# Mutating a nanobody against a DUF3047 protein

The target was a DUF3047 domain-containing protein from Cyanophyceae.

Target sequence: MKRLLTLSLMGLLLSPALTLPALSQPASTARPNIRSYIGLSYRILPKGFKDNGGWVVKGGRYRADFVQRGNTRMIWFTKVLPWNRGGAVPVQVVDVMELPTFPRTQELHYAFCRLNDVNDRQIFAIAQATNEDIRTNIVRAWRANTKTEKFEPISTKGVACLQI

Starting nanobody, numbered sequentially rather than by an antibody scheme: QVQLVESGGGLVQAGGSLRLSCAASGRISSDYIVAWFRRAPGKEREFVAAIFWADDIPYYTDSVKGRFTISRDHAKNTVSLQMNSLRPEDTAVYYCAAVDLEGSANLEFNSWGQGTRVTVSA

Modelled complex:
């Protein structure tokens, strides 16, 4: 009578059961890997992406675009590519970040921000909303850095954004 | 949306030169690209050259590099294409086009001239 065969079965049942629950997740909770869009080139946004606007970052060669796919809201950092046919200007995604969330008392500012009184279209920020023309209570700030081709968090010190 | 009018087309012998001009009837802001395209008979329209209005940085298709020069004149609100060392394969209708870089993620050329014909004889 071979009891070793039954011990092997009983011992391994716990091991397979422990691994199976960790591998199973509902498909509805899966999040897309938004960094997989880095390197994507296009003339027109691919099907399934919504154009929520954007701005010129620096020199007309770099843009930041508010792009949405399903419930995922993103900012795409793009550069203009050389092109050789008509239609739309080709661009390449150089960085992606998720659009930050913030309460209704705050707002996202871009294009008209400055650092130490120097205008810089690379800067975008979340600020407390006020009725004043310039926002100085900056909660979070970033640079779409055209030298590194990345979105970079920056200190809020000295950052201000004009209400347009 | 700007309105664009091309001029300067004509008949020229191979090896010759021609200067095209594109006049805008609206104000071109600093956030525009202005470009030349061409369409040869029986072919699709192809990119020739472009210039960023703000920083005067040009782009060229490979077949025209070293022969064609794109330039802009802010005071006259014009873009020009100087075409040197012309070849019979440069025969086409040349179009001026513009795209506003601000706002949309889709950078479509949405302002087009009616075109000017260039014929390069052998």
């Amino acid at each position: 009578m071979k009891r070793l065969l039954t011990l092997s079965l009983m011992g391994l049942l716990l091991s397979p059961a422990l691994t199976l629950p960790a591998l199973s997740q509902p498909a509805s909770t899966a999040r897309p890997n938004i960094r997989s869009y880095i390197g994507l080139s296009y003339r027109i946004l691919p099907k399934g992406f919504k154009d929520n606007g954007g701005w010129v970052v620096k020199g007309g060669r770099y843009r930041a675009d508010f792009v949405q796919r399903g419930n995922t809201r993103m900012i795409w950092f793009t550069k203009v590519l050389p092109w050789n046919r008509g239609g739309a200007v080709p661009v390449q995604v150089v960085d992606v970040m998720e659009l930050p969330t913030f309460p209704r008392t705050q707002e996202l500012h871009y294009a008209f921000c400055r650092l130490n009184d120097v205008n810089d279209r690379q800067i975008f920020a979340i600020a407390q909303a006020t009725n004043e023309d310039i926002r100085t209570n900056i909660v979070r700030a970033w640079r779409a850095n055209t030298k590194t081709e990345k979105f970079e968090p920056i200190s809020t010190k000295g950052v201000a954004c004009l209400q347009i | 949306q700007v309105q664009l009018v091309e001029s300067g087309g004509g008949l020229v012998q191979a090896g010759g030169s021609l200067r095209l001009s594109c006049a805008a009837s609206g104000r071109i802001s600093s956030d525009y690209i202005v470009a030349w395209f061409r369409r040869a008979p029986g072919k699709e329209r192809e990119f020739v050259a472009a210039i960023f209005w703000a920083d005067d940085i040009p782009y060229y298709t490979d077949s025209v590099k070293g022969r064609f020069t794109i330039s802009r004149d802010h005071a006259k609100n014009t873009v020009s294409l100087q075409m040197n060392s012309l070849r019979p394969e440069d025969t086409a209708v040349y179009y001026c086009a513009a795209v506003d870089l601000e706002g949309s993620a889709n950078l479509e050329f949405n302002s087009w001239g009616q075109g000017t014909r260039v014929t390069v004889s052998a």

The structures and binding effects described here, however plausible, were computed rather than measured.

## CDR3 and its neighbours

The first variant changed the binder's aspartate 31 to alanine and alanine 105 to arginine. Predicted affinity turned out far lower than for the starting design, which remained the incumbent. Asp31 in CDR1 had rested on target Val56, while Ala105 in CDR3 had fitted against target Leu45 and Asp65, its backbone hydrogen-bonded to target Asp51. The variant could not be placed reliably on the target. Arginine was perhaps too long for the alanine's space, although neither mutation was tested alone.

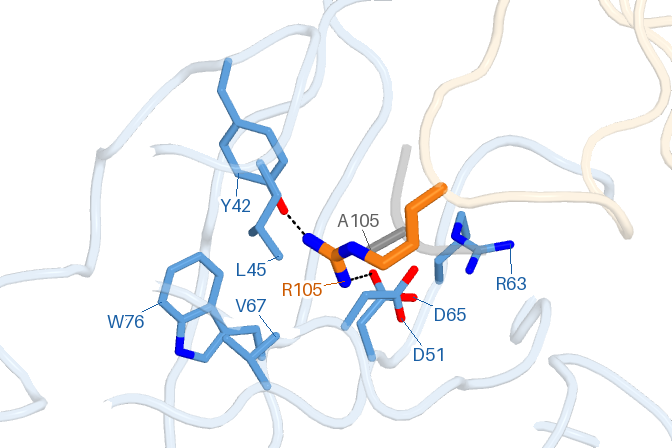
Alanine 105 to arginine near target Leu45, Asp51 and Asp65, with the old side chain gray, the new one orange and target residues blue. Throughout, dashed lines are the polar contacts of just the one model drawn; a bond that most other predictions lack is treated as absent in the text.

With alanine 105 to tyrosine and leucine 107 to glutamine, the modelled complex appeared far less stable than the incumbent's. Binder Leu107 had lain against target Arg63 and Val89, sharing a backbone hydrogen bond with the latter. No dependable structure emerged, but a ring at 105 may have caused crowding, and a polar amide at 107 may have suited the valine poorly.

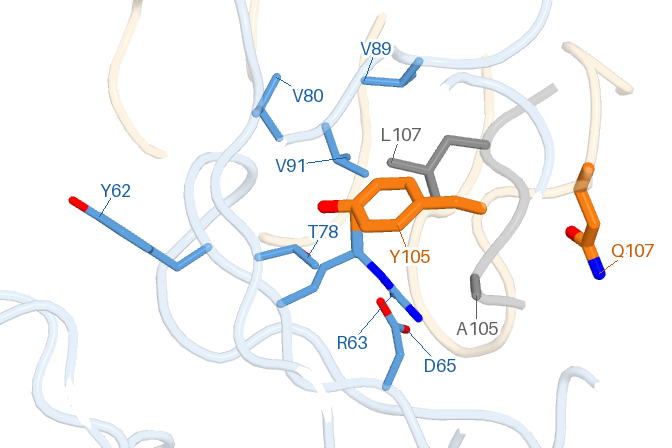
Alanine 105 to tyrosine and leucine 107 to glutamine, beside target Arg63, Asp65 and Val89.

Mutating glycine 103 to aspartate and asparagine 106 to serine was predicted to make the binder far less potent than the incumbent. The backbone of Gly103 had hydrogen-bonded to target Gly54 and Arg63, while Asn106 had touched target Ile44 and bonded to the backbone of target Leu45. The new arrangement was uncertain. Glycine lets backbones approach closely, so an added side chain might have obstructed that approach, and serine might have lacked asparagine's reach.

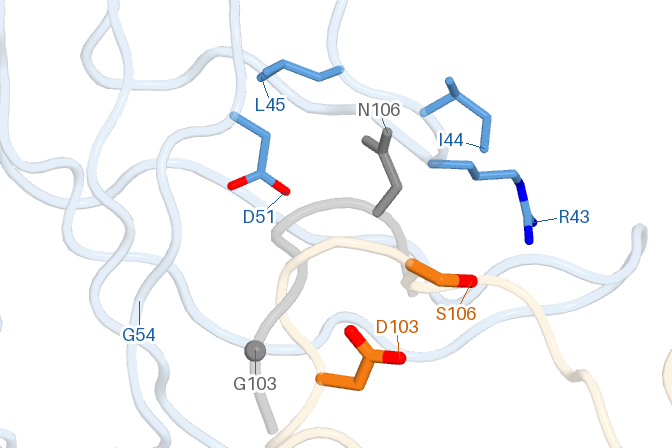
Glycine 103 to aspartate and asparagine 106 to serine, with target Ile44, Leu45 and Gly54.

For phenylalanine 52 to aspartate with glycine 103 to glutamine, computed binding was far below the incumbent's. Phe52 in CDR2 had covered target Gly60, Arg61 and Val80, a surface that a small carboxylate would be unlikely to cover as well. Glutamine also put a side chain where the binder met target Gly54. Either could explain why no convincing complex was found.

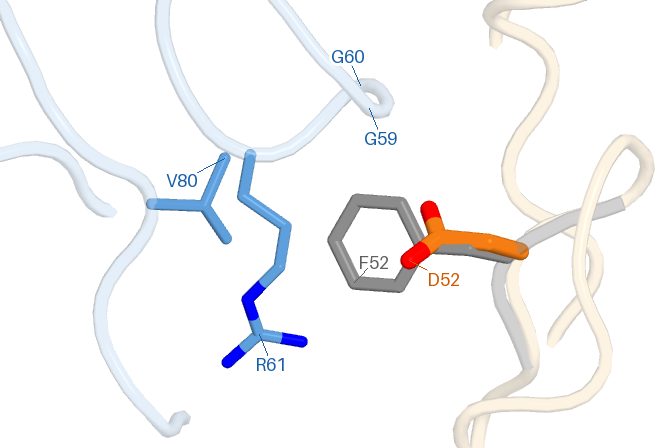
Phenylalanine 52 to aspartate, laid onto the earlier design's pose beside target Gly60, Arg61 and Val80.

The next variant combined aspartate 31 to methionine with serine 104 to tyrosine. Its predicted affinity was about level with the incumbent's, and it was not adopted. Met31 touched target Arg121 as well as Val56. Tyr104 gave up serine's hydrogen bond to target Asp51 but kept its backbone bond to target Arg63. Elsewhere, the backbone of binder Asn106 picked up target Asp51, while binder Phe37 lost target Gly86 and binder Gly103 lost its bond to target Arg63. The gains and losses may have cancelled.

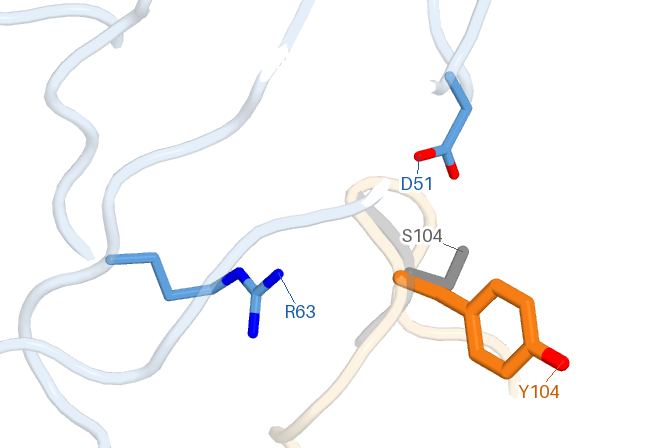
Serine 104 to tyrosine, with target Asp51 and Arg63.

Following alanine 105 to phenylalanine and phenylalanine 109 to tyrosine, predicted affinity fell far below the incumbent's, and the binder's position became unclear. Phe109 had leaned on target Val89, where an added hydroxyl might have been unwelcome. However, large residues at binder position 105 had now repeatedly accompanied steep losses, suggesting little room beside target Leu45 and Asp65.

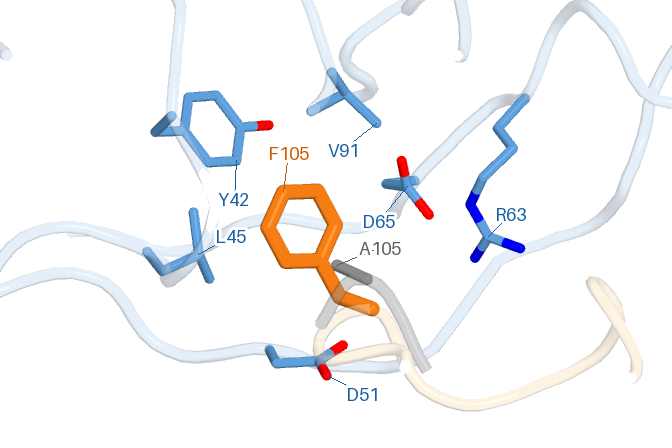
Alanine 105 to phenylalanine, among target Tyr42, Leu45, Asp51 and Asp65.

## The CDR2 edge and surrounding positions

Carrying serine 29 to leucine and aspartate 55 to isoleucine, the modelled complex appeared more stable, and this variant became the incumbent. Binder Asp55 had only grazed target Gly59 and Arg61, whereas Ile55 settled against Gly59. Binder Ala54 joined it there, although binder Ile57 loosened from target Arg61. Glycine leaves its backbone exposed, and isoleucine may have covered that surface better. Position 29 had no consistent target contact before or after, but a contribution from it could not be excluded.

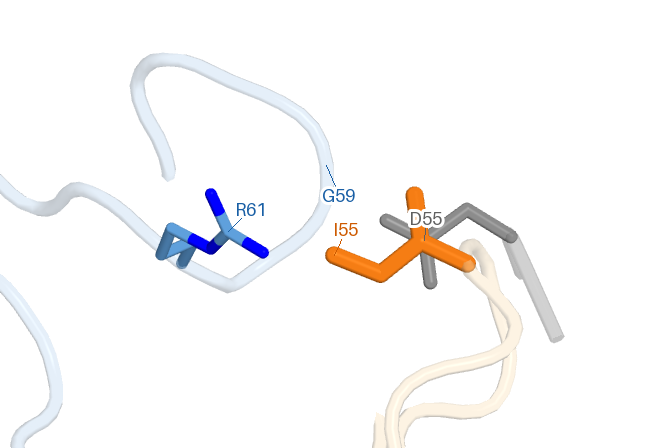
Aspartate 55 to isoleucine, beside target Gly59 and Arg61.

Changing isoleucine 55 to asparagine and valine 99 to tyrosine was predicted to leave the binder far less potent than the new incumbent. Ile55 had covered target Gly59, and Val99 had only skimmed target Val89. With no trustworthy structure for the variant, the cause stayed open: asparagine may have weakened the first contact, or tyrosine may have crowded the base of CDR3.

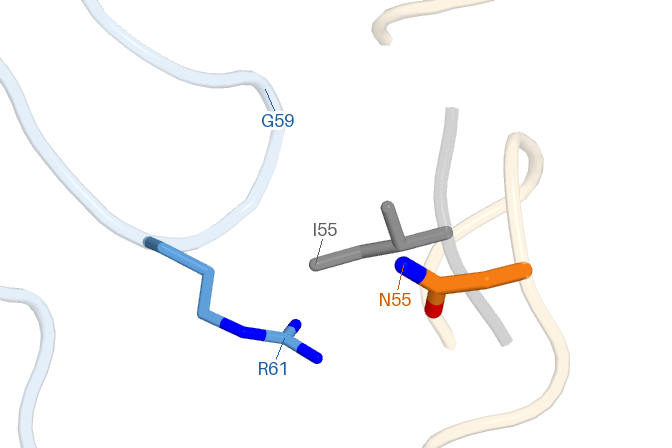
Isoleucine 55 to asparagine, near target Gly59 and Arg61.

For arginine 27 to isoleucine with isoleucine 57 to tyrosine, computed binding was lower than the incumbent's. Neither residue at binder position 27 engaged the target steadily, and Tyr57, like Ile57, merely brushed target Arg61. The larger ring thus added no firm contact, while binder Asp31 lost its contact with target Val56. Contacts at the mutated sites did not explain the decline.

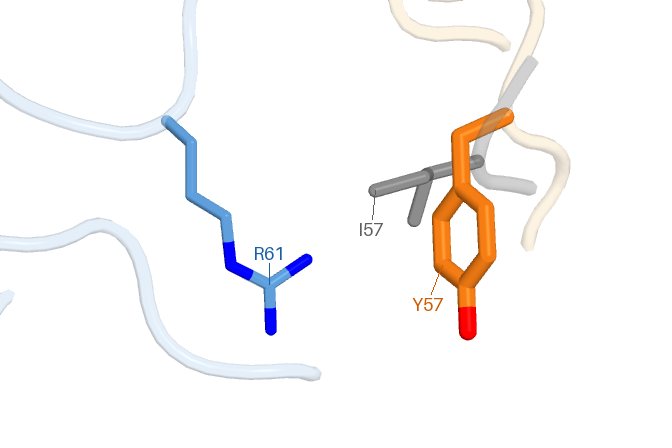
Isoleucine 57 to tyrosine, next to target Arg61.

A variant with phenylalanine 52 to serine and glycine 103 to serine registered a large drop in predicted affinity against the incumbent. It yielded no reliable binding geometry. The ring against target Gly60, Arg61 and Val80 was again gone, as was the glycine facing target Gly54. Even serine may have been too large at 103, but losing the ring could equally have been responsible.

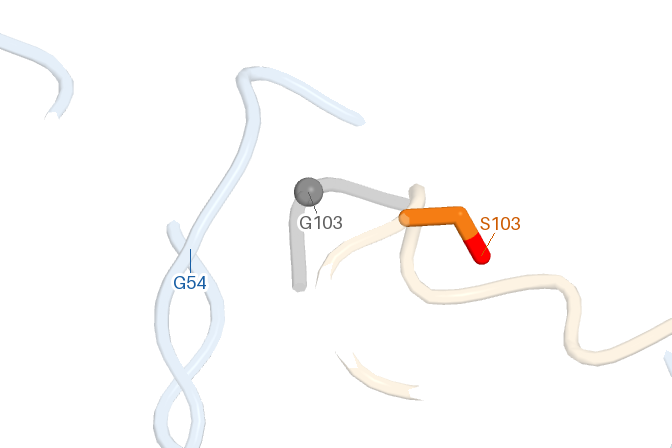
Glycine 103 to serine, opposite target Gly54.

After aspartate 31 to serine and isoleucine 55 to glutamate, predicted affinity turned out essentially unchanged, so the incumbent stayed. Ser31 made only marginal contact with target Val56, but binder Glu102 gained a hydrogen bond to that residue's backbone. Glu55 lay against target Gly59 as isoleucine had. Negative charge therefore seemed tolerable at 55, perhaps because glutamate, one methylene longer than aspartate, could maintain the contact.

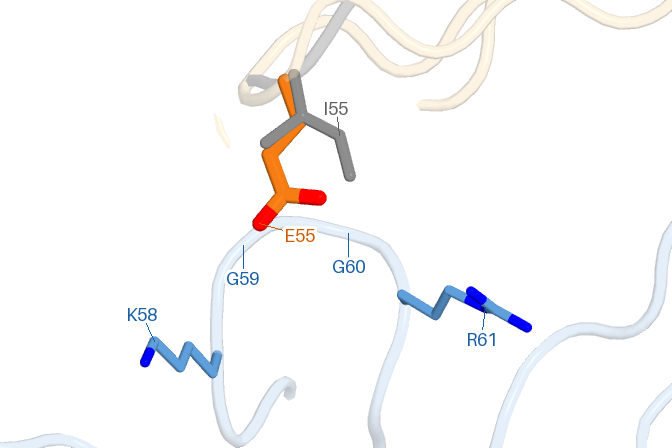
Isoleucine 55 to glutamate, alongside target Lys58, Gly59, Gly60 and Arg61.

With isoleucine 55 to glutamate and isoleucine 57 to histidine, the modelled complex appeared about as stable as the incumbent's, and neither mutation was kept. Glu55 retained the contact with target Gly59 and formed a salt bridge with target Arg61, against which His57 also settled. These additions brought no clear predicted benefit, possibly because an exposed ion pair does little more than repay the cost of displacing water.

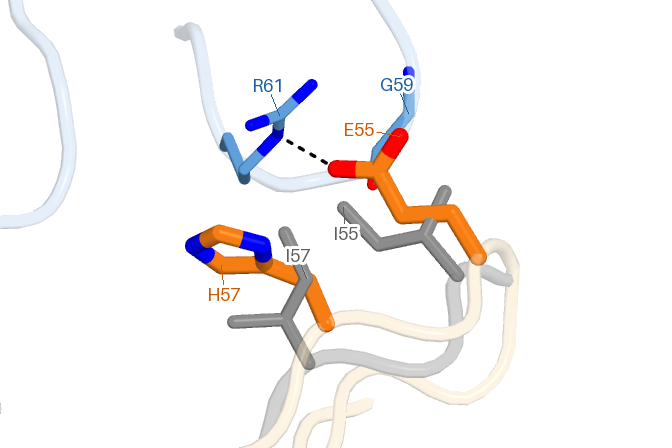
Isoleucine 55 to glutamate and isoleucine 57 to histidine, with target Gly59 and Arg61.

## CDR1 and the adjoining loops

Mutating isoleucine 33 to glutamine and leucine 101 to glutamate was predicted to render the binder far less potent than the incumbent. Ile33 had nestled against target Trp83 and Val89. Leu101 had covered target Gly60, with its backbone bonded to target Arg63. The variant's contacts could not be assigned, but both mutations put polar groups where hydrocarbon had met the target, and such groups are probably costly to bury there.

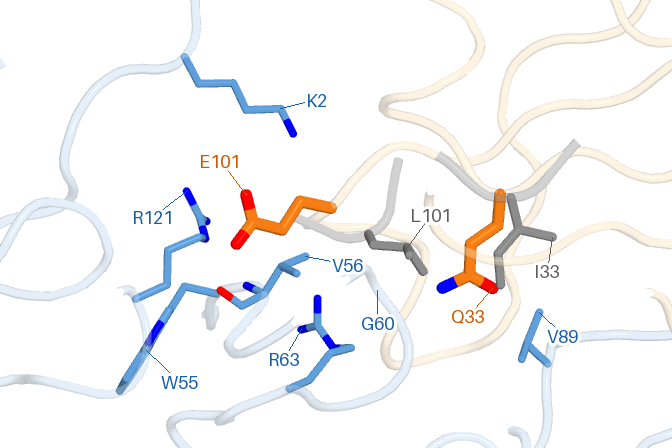
Isoleucine 33 to glutamine and leucine 101 to glutamate, laid onto the earlier design's pose near target Gly60, Arg63 and Val89.

For leucine 29 to serine with aspartate 31 to serine, computed binding was far lower than the incumbent's. The contact between binder position 31 and target Val56 became faint, and binder Ala54 left target Gly59. Because Ser31 had been tolerated alongside Glu55, suspicion fell on the loss of Leu29. Neither leucine nor serine at 29 touched the target steadily, so any effect was presumably indirect, perhaps through the shape of CDR1.

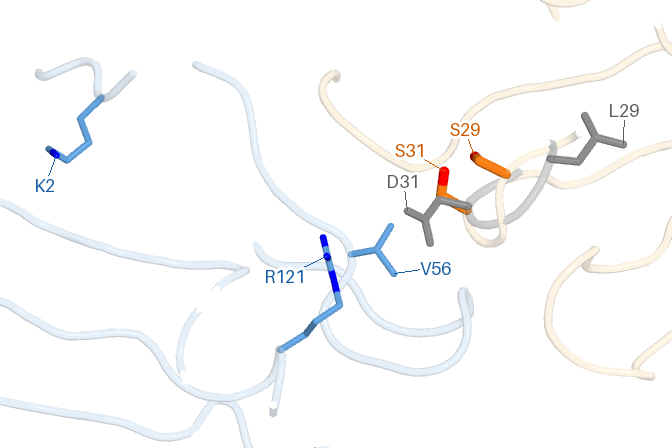
Leucine 29 to serine and aspartate 31 to serine, with target Lys2, Val56 and Arg121.

Pairing phenylalanine 52 to aspartate with isoleucine 55 to tryptophan sent predicted affinity far below the incumbent's. No credible bound structure was obtained. Tryptophan may have been too bulky beside target Gly59, but the result also matched the earlier removals of Phe52 from target Gly60, Arg61 and Val80. This time binder Gly103 was intact, which strengthened the case that the ring mattered.

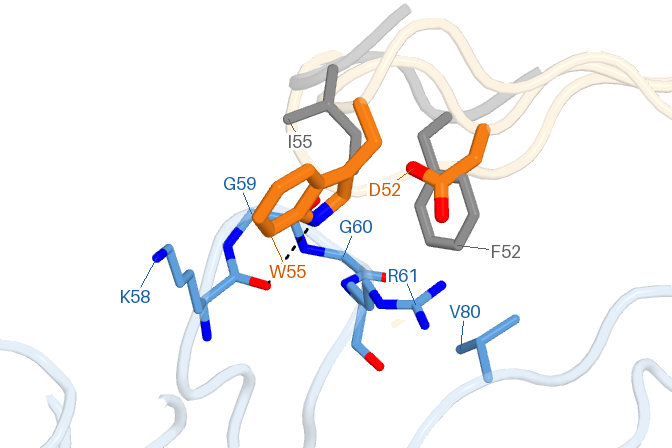
Phenylalanine 52 to aspartate and isoleucine 55 to tryptophan, near target Gly59, Gly60, Arg61 and Val80.

Following aspartate 31 to threonine and proline 58 to serine, predicted affinity turned out far higher, and this variant replaced the incumbent. Thr31 rested on target Val56 as aspartate had, and position 58 had no lasting target contact in either form. Binder Glu102 exchanged its packing against target Val56 for a hydrogen bond to that residue's backbone. Meanwhile, binder Ala54 lost target Gly59, and binder Gly103 lost its bond to target Arg63. These shifts did not explain so large a gain. Threonine's methyl group may have suited the valine, or removing proline may have relaxed CDR2, but the credit belonged to the pair.

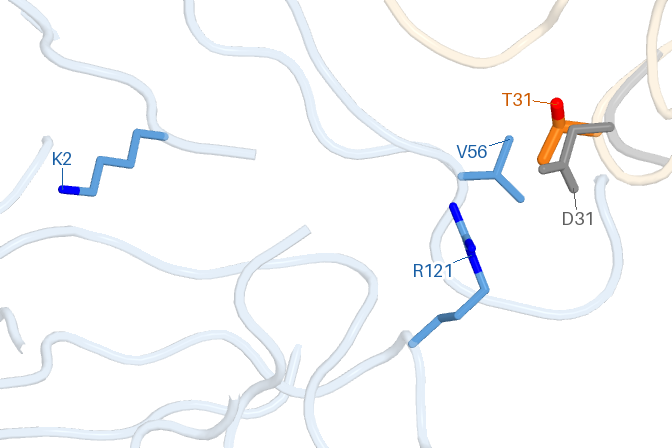
Aspartate 31 to threonine, with target Lys2, Val56 and Arg121.

Carrying valine 34 to methionine and isoleucine 55 to aspartate, the modelled complex appeared less stable than that of the incumbent, which was retained. Asp55 scarcely reached target Gly59, although binder Ile57 returned to target Arg61. Position 34 made no steady target contact either way. The result agreed with aspartate being too short and polar at 55, though methionine could also have disturbed the nanobody's interior.

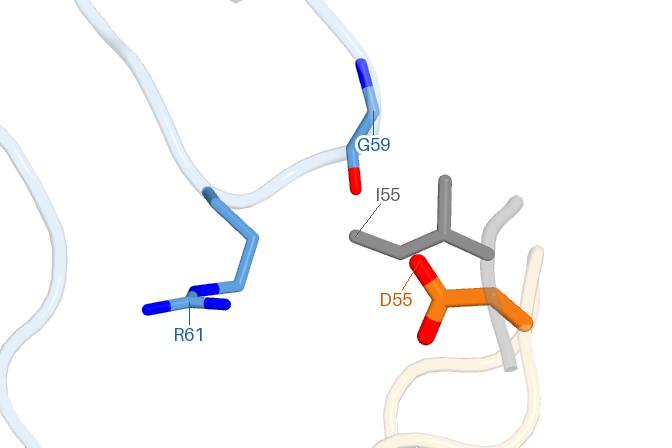
Isoleucine 55 to aspartate, beside target Gly59 and Arg61.

## The whole interface

The best design overall carried serine 29 to leucine, aspartate 31 to threonine, aspartate 55 to isoleucine and proline 58 to serine. It was predicted to bind far better than the start, and its interface was modelled with confidence.

Final sequence: QVQLVESGGGLVQAGGSLRLSCAASGRILSTYIVAWFRRAPGKEREFVAAIFWAIDISYYTDSVKGRFTISRDHAKNTVSLQMNSLRPEDTAVYYCAAVDLEGSANLEFNSWGQGTRVTVSA

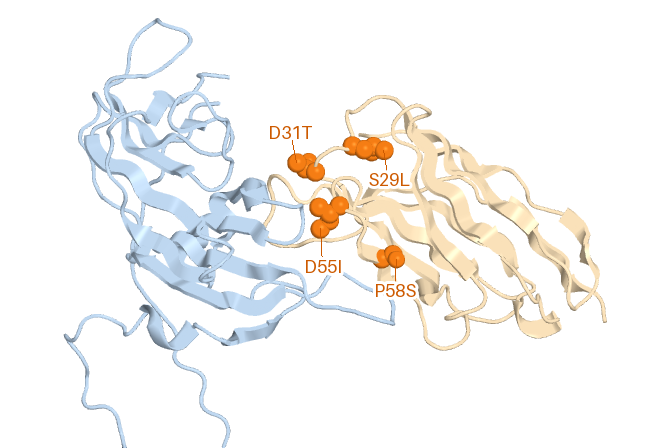
The whole final complex, with the target pale blue, the binder pale orange and the side chains that differ from the start as orange spheres.

Because mutations came in pairs, preferences at single positions remained inferences. In CDR3, the predictions favored keeping Gly103 and Ala105 small, with their backbones bonded to target Gly54 and Asp51, respectively. They also favored hydrophobic side chains around them: Leu101 against target Gly60, Ile33 and Phe109 against target Trp83 and Val89, Leu107 against target Arg63 and Val89, and the ring of Phe52 over target Gly60, Arg61 and Val80. Binder Phe47, Ala50 and Tyr59 also met target Trp83, and binder Glu102 formed a salt bridge with target Arg121, but these positions were never varied.

At the edges, the predictions favored Thr31 against target Val56 together with Ser58, leucine at 29, and a side chain at 55 able to cover target Gly59, whether isoleucine or glutamate. Extra contacts with target Arg61 offered no clear advantage. The predictions argued against bulk at 105, any side chain at 103, aspartate at 55, and polar replacements for the binder's Ile33, Phe52, Leu101 and Leu107.